Target, SH3b domain-containing protein: MRPALRNAVMTTTATAVLLGGLAAVATPASAVGSSACTRNDRNHSVWGPNLEWPNIRTGPGVAYKSKGHLDSAGEFWVECSAVNKHGNRWYYGKSLSSGSYGTKGWVAASWF

Starting antibody Fv, numbered sequentially along each chain: VH: QVQLVQSGAEVKKPGSSVKVSCKASGGTSTKYELHWVRQAPGQGLEWMGEILTHIGETDYNQRFKGRVTITADESTSTAYMELSSLRSEDTAVYYCAKKESGTSSDVMTIWGQGTLVTVSS VL: DIVMTQTPLSLSVTPGQPASISCRSSQSLVDDEGNNYLHWYLQKPGQSPQLLIYEASNRASGVPDRFSGSGSGTDFTLKISRVEAEDVGVYYCMQSLAEPLTFGQGTKLEIK

A model of the two together, with the target as the first chain:
Amino acid sequence: MRPALRNAVMTTTATAVLLGGLAAVATPASAVGSSACTRNDRNHSVWGPNLEWPNIRTGPGVAYKSKGHLDSAGEFWVECSAVNKHGNRWYYGKSLSSGSYGTKGWVAASWF
Amino acid sequence: QVQLVQSGAEVKKPGSSVKVSCKASGGTSTKYELHWVRQAPGQGLEWMGEILTHIGETDYNQRFKGRVTITADESTSTAYMELSSLRSEDTAVYYCAKKESGTSSDVMTIWGQGTLVTVSS
Amino acid sequence: DIVMTQTPLSLSVTPGQPASISCRSSQSLVDDEGNNYLHWYLQKPGQSPQLLIYEASNRASGVPDRFSGSGSGTDFTLKISRVEAEDVGVYYCMQSLAEPLTFGQGTKLEIK
């Protein structure tokens, strides 16, 4: 039984976030990583439409800033997804399109 | 070559609503991100919100306190901005704008011609 | 909201002479990957705005090379190496790091 280890980790993390992170990160659209995914979408590729450049965003929604985009008909490697507060599914993964190769982030699933 | 064509100028009374249309033509896609920006006479530019047209997902400037509603009709490639509870301060030219290609940010490269909305008693 | 402050608010320039416009943001516009979410627009008299510079230093398609952008973080500069008559209008900086997107108050450029 190791309740002290779990409590110590939680206490340390909460203290650090409360003292520094919360005051510095008061913006509603902060970046969100794969931990926000609610569905594992077996790793696979999807391809965007011709003559479209879907944004790769820092979180699952249009309120999150764009950090790049797929090329026309660009390939995106899907790892997982989430349904955002608007009811729309967003994929998390990375770009395999040449203009943004390796860029990680969120792309609206409806592009595919 | 995508063009954004907006509806004509409107004169409105305080307390009423206005709905400005923005039709995209000359492009190959009905799916895009569209922004609305306004400019009061002699003043600068103010972002109102955006929409991802094919799913209707929006984000709004909270300055408008829920008075703005942005919608899109994918079948006609037309987006709409409705501003309710109009005040004289809402007199402005209203622009729709979109990213045409390849830039990595929420930048606006294609702009509609603007729609003058005048709110007066 | 991120406040964007431009200086000067008005600028009179003899044709052929350089011009420089400053834009300062109330918080840093650079992300952890070094991208600057700062853009410059020109609104010529009677026209809609047009993009000049995106991501601090990249000229938009069709923009003459006499226009250049520089800066990072909170301080950005637009330079015109030799002002021409067609350059008259109002210049705006805009940030796209955080919603709402915000513009500077504008710099009116006139020919003298």

All structures and binding effects described here were computed, not measured.

## Step 1: CDR-H2 and CDR-L1

Heavy-chain Leu52Val with light-chain Tyr37His ranked lower than the starting design, which remained the reference, the best variant so far. Both edits reduced the hydrophobic surface available for packing, but neither design had a reliable binding pose, so no particular contact could be blamed.

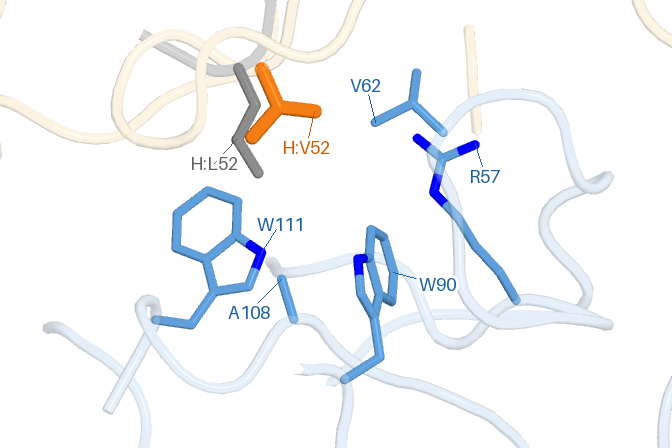
Heavy-chain Leu52Val, with the old side chain in gray, the new one in orange, and target Arg57, Val62, Trp90 and Trp111 in blue. In every panel, a dashed line is a polar contact in that particular model; some don't hold up in repeat predictions, and the text doesn't count them.

## Step 2: All three heavy-chain loops

Heavy-chain Ser29Lys, His54Glu and Asp106Tyr were together predicted to be damaging and were dropped. They redistributed charge across the loops, but the antibody's placement remained too uncertain to explain the result.

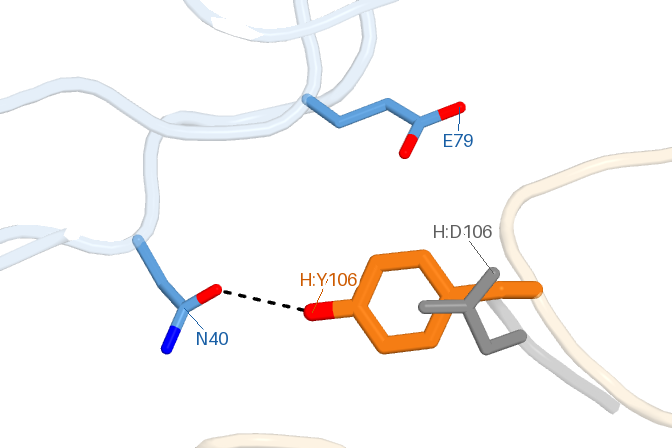
Heavy-chain Asp106Tyr with target Asn40 and Glu79, the old binder overlaid on the new pose.

## Step 3: A proline and two aspartates

The combination of heavy-chain Thr58Pro, Glu100Asp and Ser105Asp ranked lower, leaving the reference unchanged. Proline restricted the CDR-H2 backbone, while CDR-H3 had one acidic side chain shortened and another added. With no dependable model of the complex, the cause stayed open.

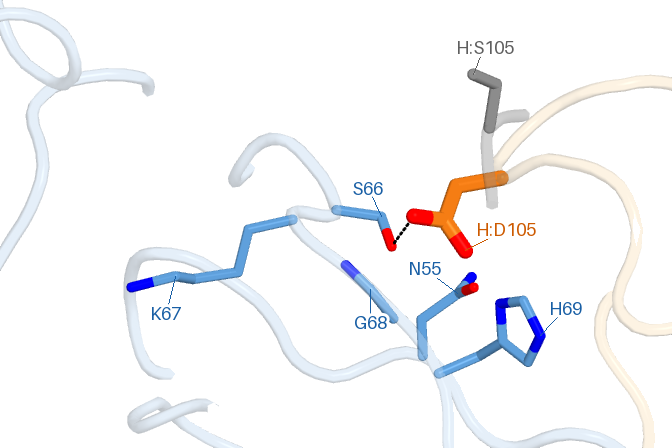
Heavy-chain Ser105Asp with target Asn55 and Ser66 to His69, the old binder overlaid on the new pose.

## Step 4: Tryptophan in CDR-H1

Heavy-chain Glu33Trp was predicted to be damaging and was not kept. It exchanged a negative charge for a bulky aromatic ring, and the uncertain poses could not show whether charge or size mattered.

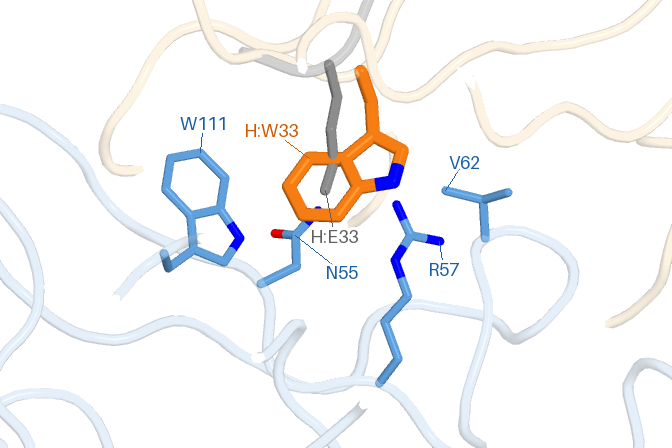
Heavy-chain Glu33Trp with target Asn55, Arg57, Val62 and Trp111.

## Step 5: CDR-H2 and CDR-H3

With heavy-chain His54Leu, Glu57Ser and Ser104Lys, the design ranked lower and was set aside. The edits made CDR-H2 less polar and added positive charge to CDR-H3, but there were no trustworthy contacts to interpret.

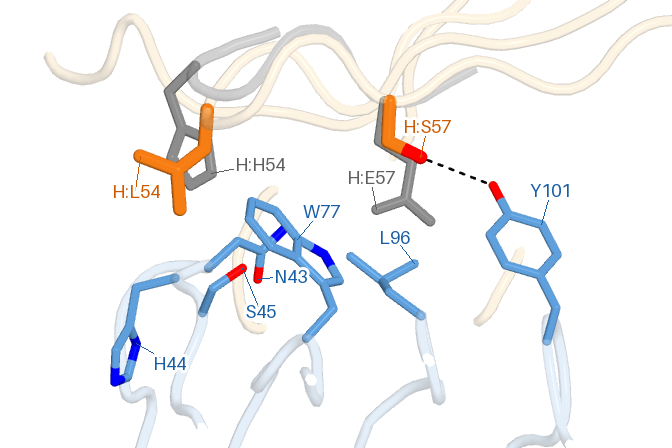
Heavy-chain Glu57Ser and His54Leu with target His44, Trp77, Leu96 and Tyr101, the old binder overlaid on the new pose.

## Step 6: Valine in CDR-H1

Heavy-chain Glu33Val ranked lower, so the glutamate stayed. The binding mode was still unresolved. However, both a small and a large hydrophobic replacement had now lost ground, which suggested that the acidic group itself was useful.

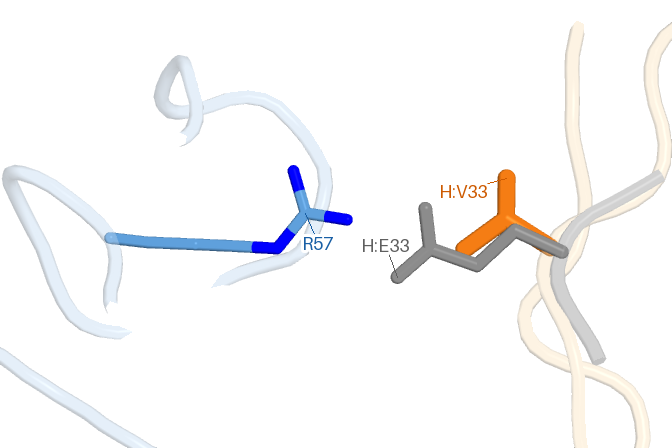
Heavy-chain Glu33Val with target Arg57, the old binder overlaid on the new pose.

## Step 7: Histidine in CDR-H2

The single edit heavy-chain Glu57His was predicted to be damaging and was discarded. A flexible, charged side chain gave way to a mostly neutral ring, although neither complex was modelled well enough to identify its partners.

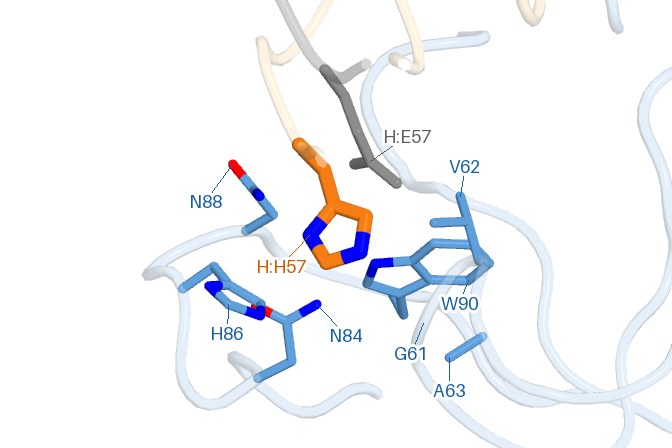
Heavy-chain Glu57His with target Val62, Asn84, His86, Asn88 and Trp90.

## Step 8: Both CDR3 loops

Heavy-chain Glu100Asp and Ser104Thr, together with light-chain Glu99Met, ranked higher. This variant became the reference and was the first with a credible pose.

The new side chains made only marginal contact. Heavy-chain Asp100 grazed target Trp53, heavy-chain Thr104 grazed target His69, and light-chain Met99 lay at the edge of target Arg57, Val62 and Ala63. Such light contacts did not explain the gain, and no single edit could take the credit.

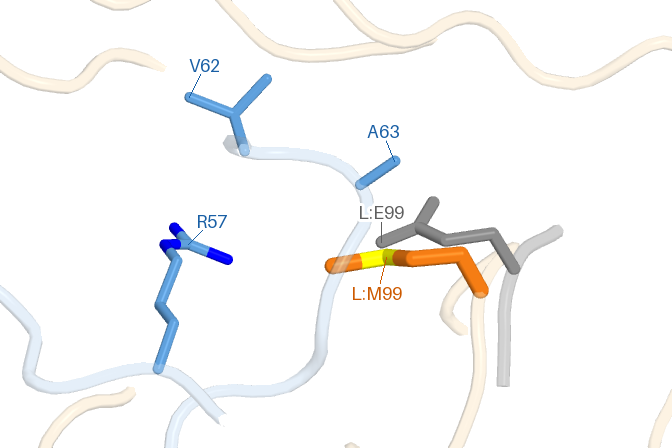
Light-chain Glu99Met with target Arg57, Val62 and Ala63.

## Step 9: Two acidic heavy-chain positions

Heavy-chain Glu57Ser plus Asp100Tyr ranked far lower, and neither was carried forward. In the reference, heavy-chain Glu57 hydrogen-bonded to target Asn84, Asn88 and Trp90 and to the backbone of target Val62. It also rested against target Val62, His86 and Trp90, whereas heavy-chain Asp100 only brushed target Trp53.

The variant could no longer be placed reliably. Serine was probably too short to maintain that network, though the bulky tyrosine may have contributed.

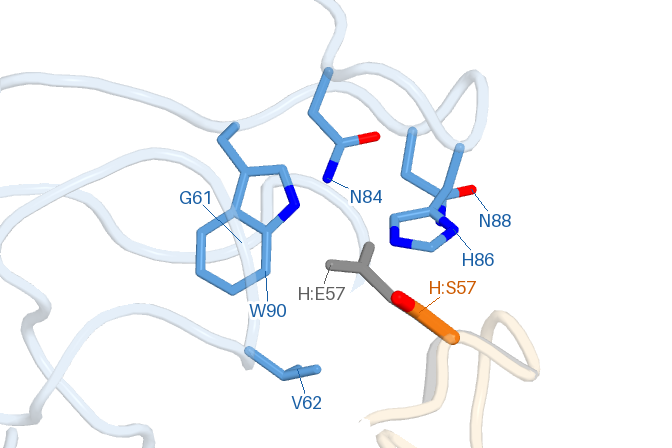
Heavy-chain Glu57Ser with target Val62, Asn84, His86, Asn88 and Trp90, the variant overlaid on the earlier pose.

## Step 10: Arginine in CDR-L3

Light-chain Met99Arg was predicted to be advantageous and entered the reference. Where methionine had hardly engaged the surface, arginine formed a hydrogen bond to the backbone of target Val62 and packed against target Ala63.

It also brought a positive charge close to target Arg57, which would normally be unfavorable. The benefit of a long hydrogen-bond donor reaching the backbone apparently outweighed that repulsion.

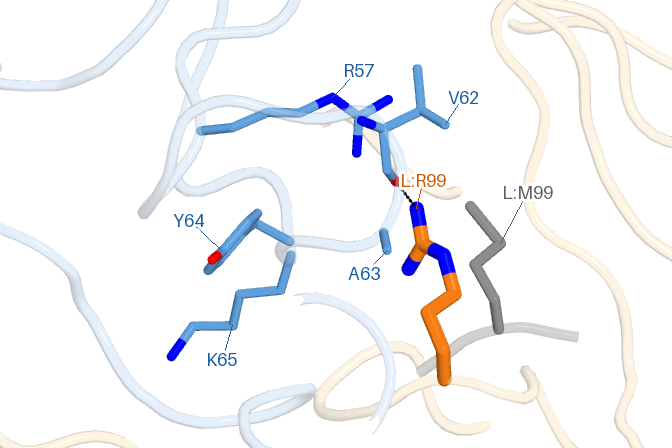
Light-chain Met99Arg with target Arg57 and Val62 to Lys65.

## Step 11: Asparagine in CDR-H2

Heavy-chain Glu57Asn was predicted to be severely damaging and was rejected. The glutamate had linked target Val62 with target Asn84, His86, Asn88 and Trp90, and with asparagine no convincing pose remained.

Because this edit came alone, it showed how much depended on that position. Asparagine can form hydrogen bonds, but it is shorter and neutral, so the site likely needed glutamate's reach, its carboxylate, or both.

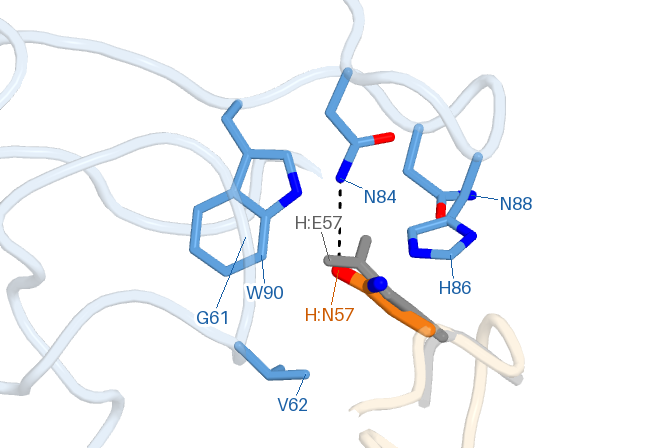
Heavy-chain Glu57Asn with target Val62, Asn84, His86, Asn88 and Trp90.

## Step 12: Aspartate in CDR-L3

Light-chain Leu97Asp ranked higher and was adopted. Leucine had simply lain against target Lys65, while aspartate formed a salt bridge with it. Elsewhere, heavy-chain Asp59 gained packing against target Val62. Pairing with the lysine's charge seemed to be worth more than offering it a hydrophobic neighbor.

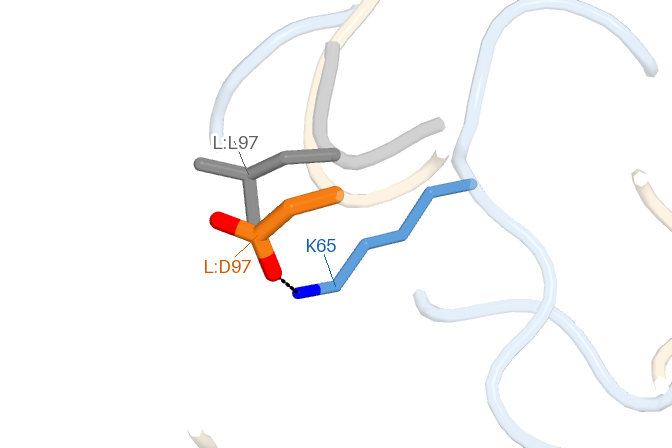
Light-chain Leu97Asp with target Lys65.

## Step 13: Three loops across both chains

A variant carrying heavy-chain Glu57Thr and Thr103His with light-chain Arg99Tyr ranked far lower, so the reference stood. All three replaced residues had made hydrogen bonds: heavy-chain Glu57 within its polar network, heavy-chain Thr103 through its backbone to target His69, and light-chain Arg99 to the backbone of target Val62.

The new complex was too uncertain to assign contacts. Given step 11, losing the glutamate was a plausible cause, but the other edits could not be cleared.

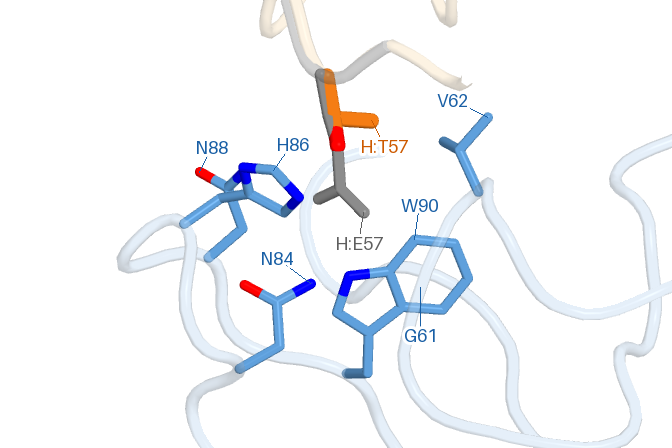
Heavy-chain Glu57Thr with target Val62, Asn84, His86, Asn88 and Trp90, the variant overlaid on the earlier pose.

## Step 14: Neighboring CDR-H3 positions

Heavy-chain Thr103Phe and Thr104Ser were jointly predicted to be advantageous, giving a new reference with a shifted pose. Heavy-chain position 103 lost its backbone hydrogen bond to target His69, and the phenylalanine only skimmed target Asn55 and His69. Heavy-chain position 104, now back to its original serine, went from glancing contact with target His69 to hydrogen-bonding through its backbone with target Ser66 and the backbone of target Gly68.

Light-chain Arg99 also regained packing against target Ala63. In exchange, heavy-chain Ser29 and Glu33 lost packing against target Glu52 and Trp111, respectively, and heavy-chain Lys31 lost a hydrogen bond to the backbone of target Ser110. Removing two beta-branched residues may have let the loop settle along the target strand, though the edits were not tested separately.

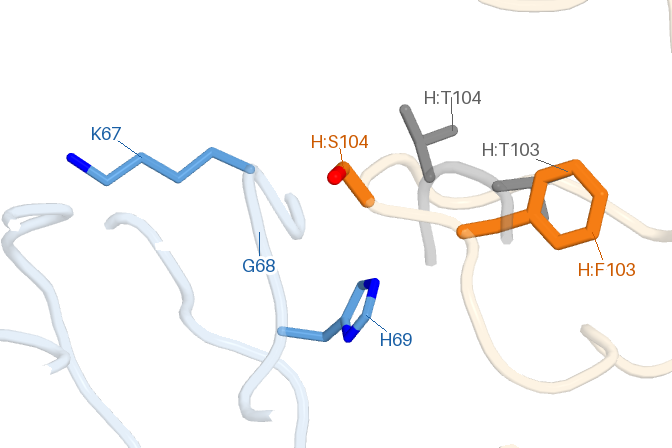
Heavy-chain Thr103Phe and Thr104Ser with target Lys67, Gly68 and His69, the old binder overlaid on the new pose.

## Step 15: Proline in both CDR3 loops

Heavy-chain Ser104Pro with light-chain Arg99Pro ranked lower and was not retained. Heavy-chain Pro104 kept the backbone hydrogen bond to target Ser66 but lost the one to target Gly68, consistent with proline having no amide hydrogen to donate. Light-chain Pro99 lost the bond to target Val62 and scarcely reached target Ala63.

Heavy-chain Asp106 also stopped packing against target Ser66. A new hydrogen bond from heavy-chain Ser101 to the backbone of target Leu51, and removal of the positive charge beside target Arg57, apparently did not compensate.

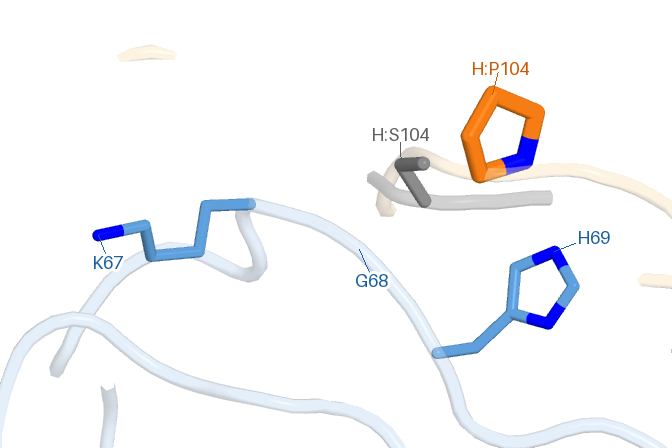
Heavy-chain Ser104Pro with target Lys67, Gly68 and His69.

## What the predictions favor

The best design came from step 14 and ranked far higher than the start. Its net edits were heavy-chain Glu100Asp and Thr103Phe and light-chain Leu97Asp and Glu99Arg.

Final sequence: VH: QVQLVQSGAEVKKPGSSVKVSCKASGGTSTKYELHWVRQAPGQGLEWMGEILTHIGETDYNQRFKGRVTITADESTSTAYMELSSLRSEDTAVYYCAKKDSGFSSDVMTIWGQGTLVTVSS VL: DIVMTQTPLSLSVTPGQPASISCRSSQSLVDDEGNNYLHWYLQKPGQSPQLLIYEASNRASGVPDRFSGSGSGTDFTLKISRVEAEDVGVYYCMQSDARPLTFGQGTKLEIK

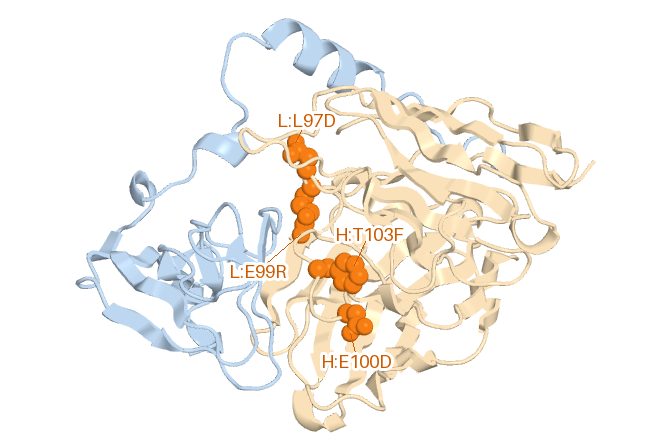
The whole final complex, with the target in pale blue, the binder in pale orange and side chains that differ from the start as orange spheres.

Above all, the predictions favor glutamate at heavy-chain position 57, reaching target Asn84, Asn88, Trp90 and the Val62 backbone. They also favor acidic partners for the target's basic residues: light-chain Asp97 for target Lys65, and heavy-chain Glu33 and Asp106, which both formed salt bridges with target Arg57 in the final model. At light-chain position 99, they prefer arginine, a long donor able to reach the target backbone.

In CDR-H3, the favored arrangement leaves the backbone of heavy-chain Gly102 and Ser104 free to bond with target Ser66, Gly68 and His69. Modelled packing surrounded these polar contacts, including heavy-chain Leu52 on target Val62, heavy-chain Lys31 and His54 on target Trp111, and light-chain Tyr37 on target Lys65, though none of these was tested alone.

The predictions argue against replacing heavy-chain Glu57, even with another polar residue, and against hydrophobic side chains at heavy-chain position 33. They also disfavor the pair of prolines at heavy-chain position 104 and light-chain position 99, where this target appears to want hydrogen-bond donors.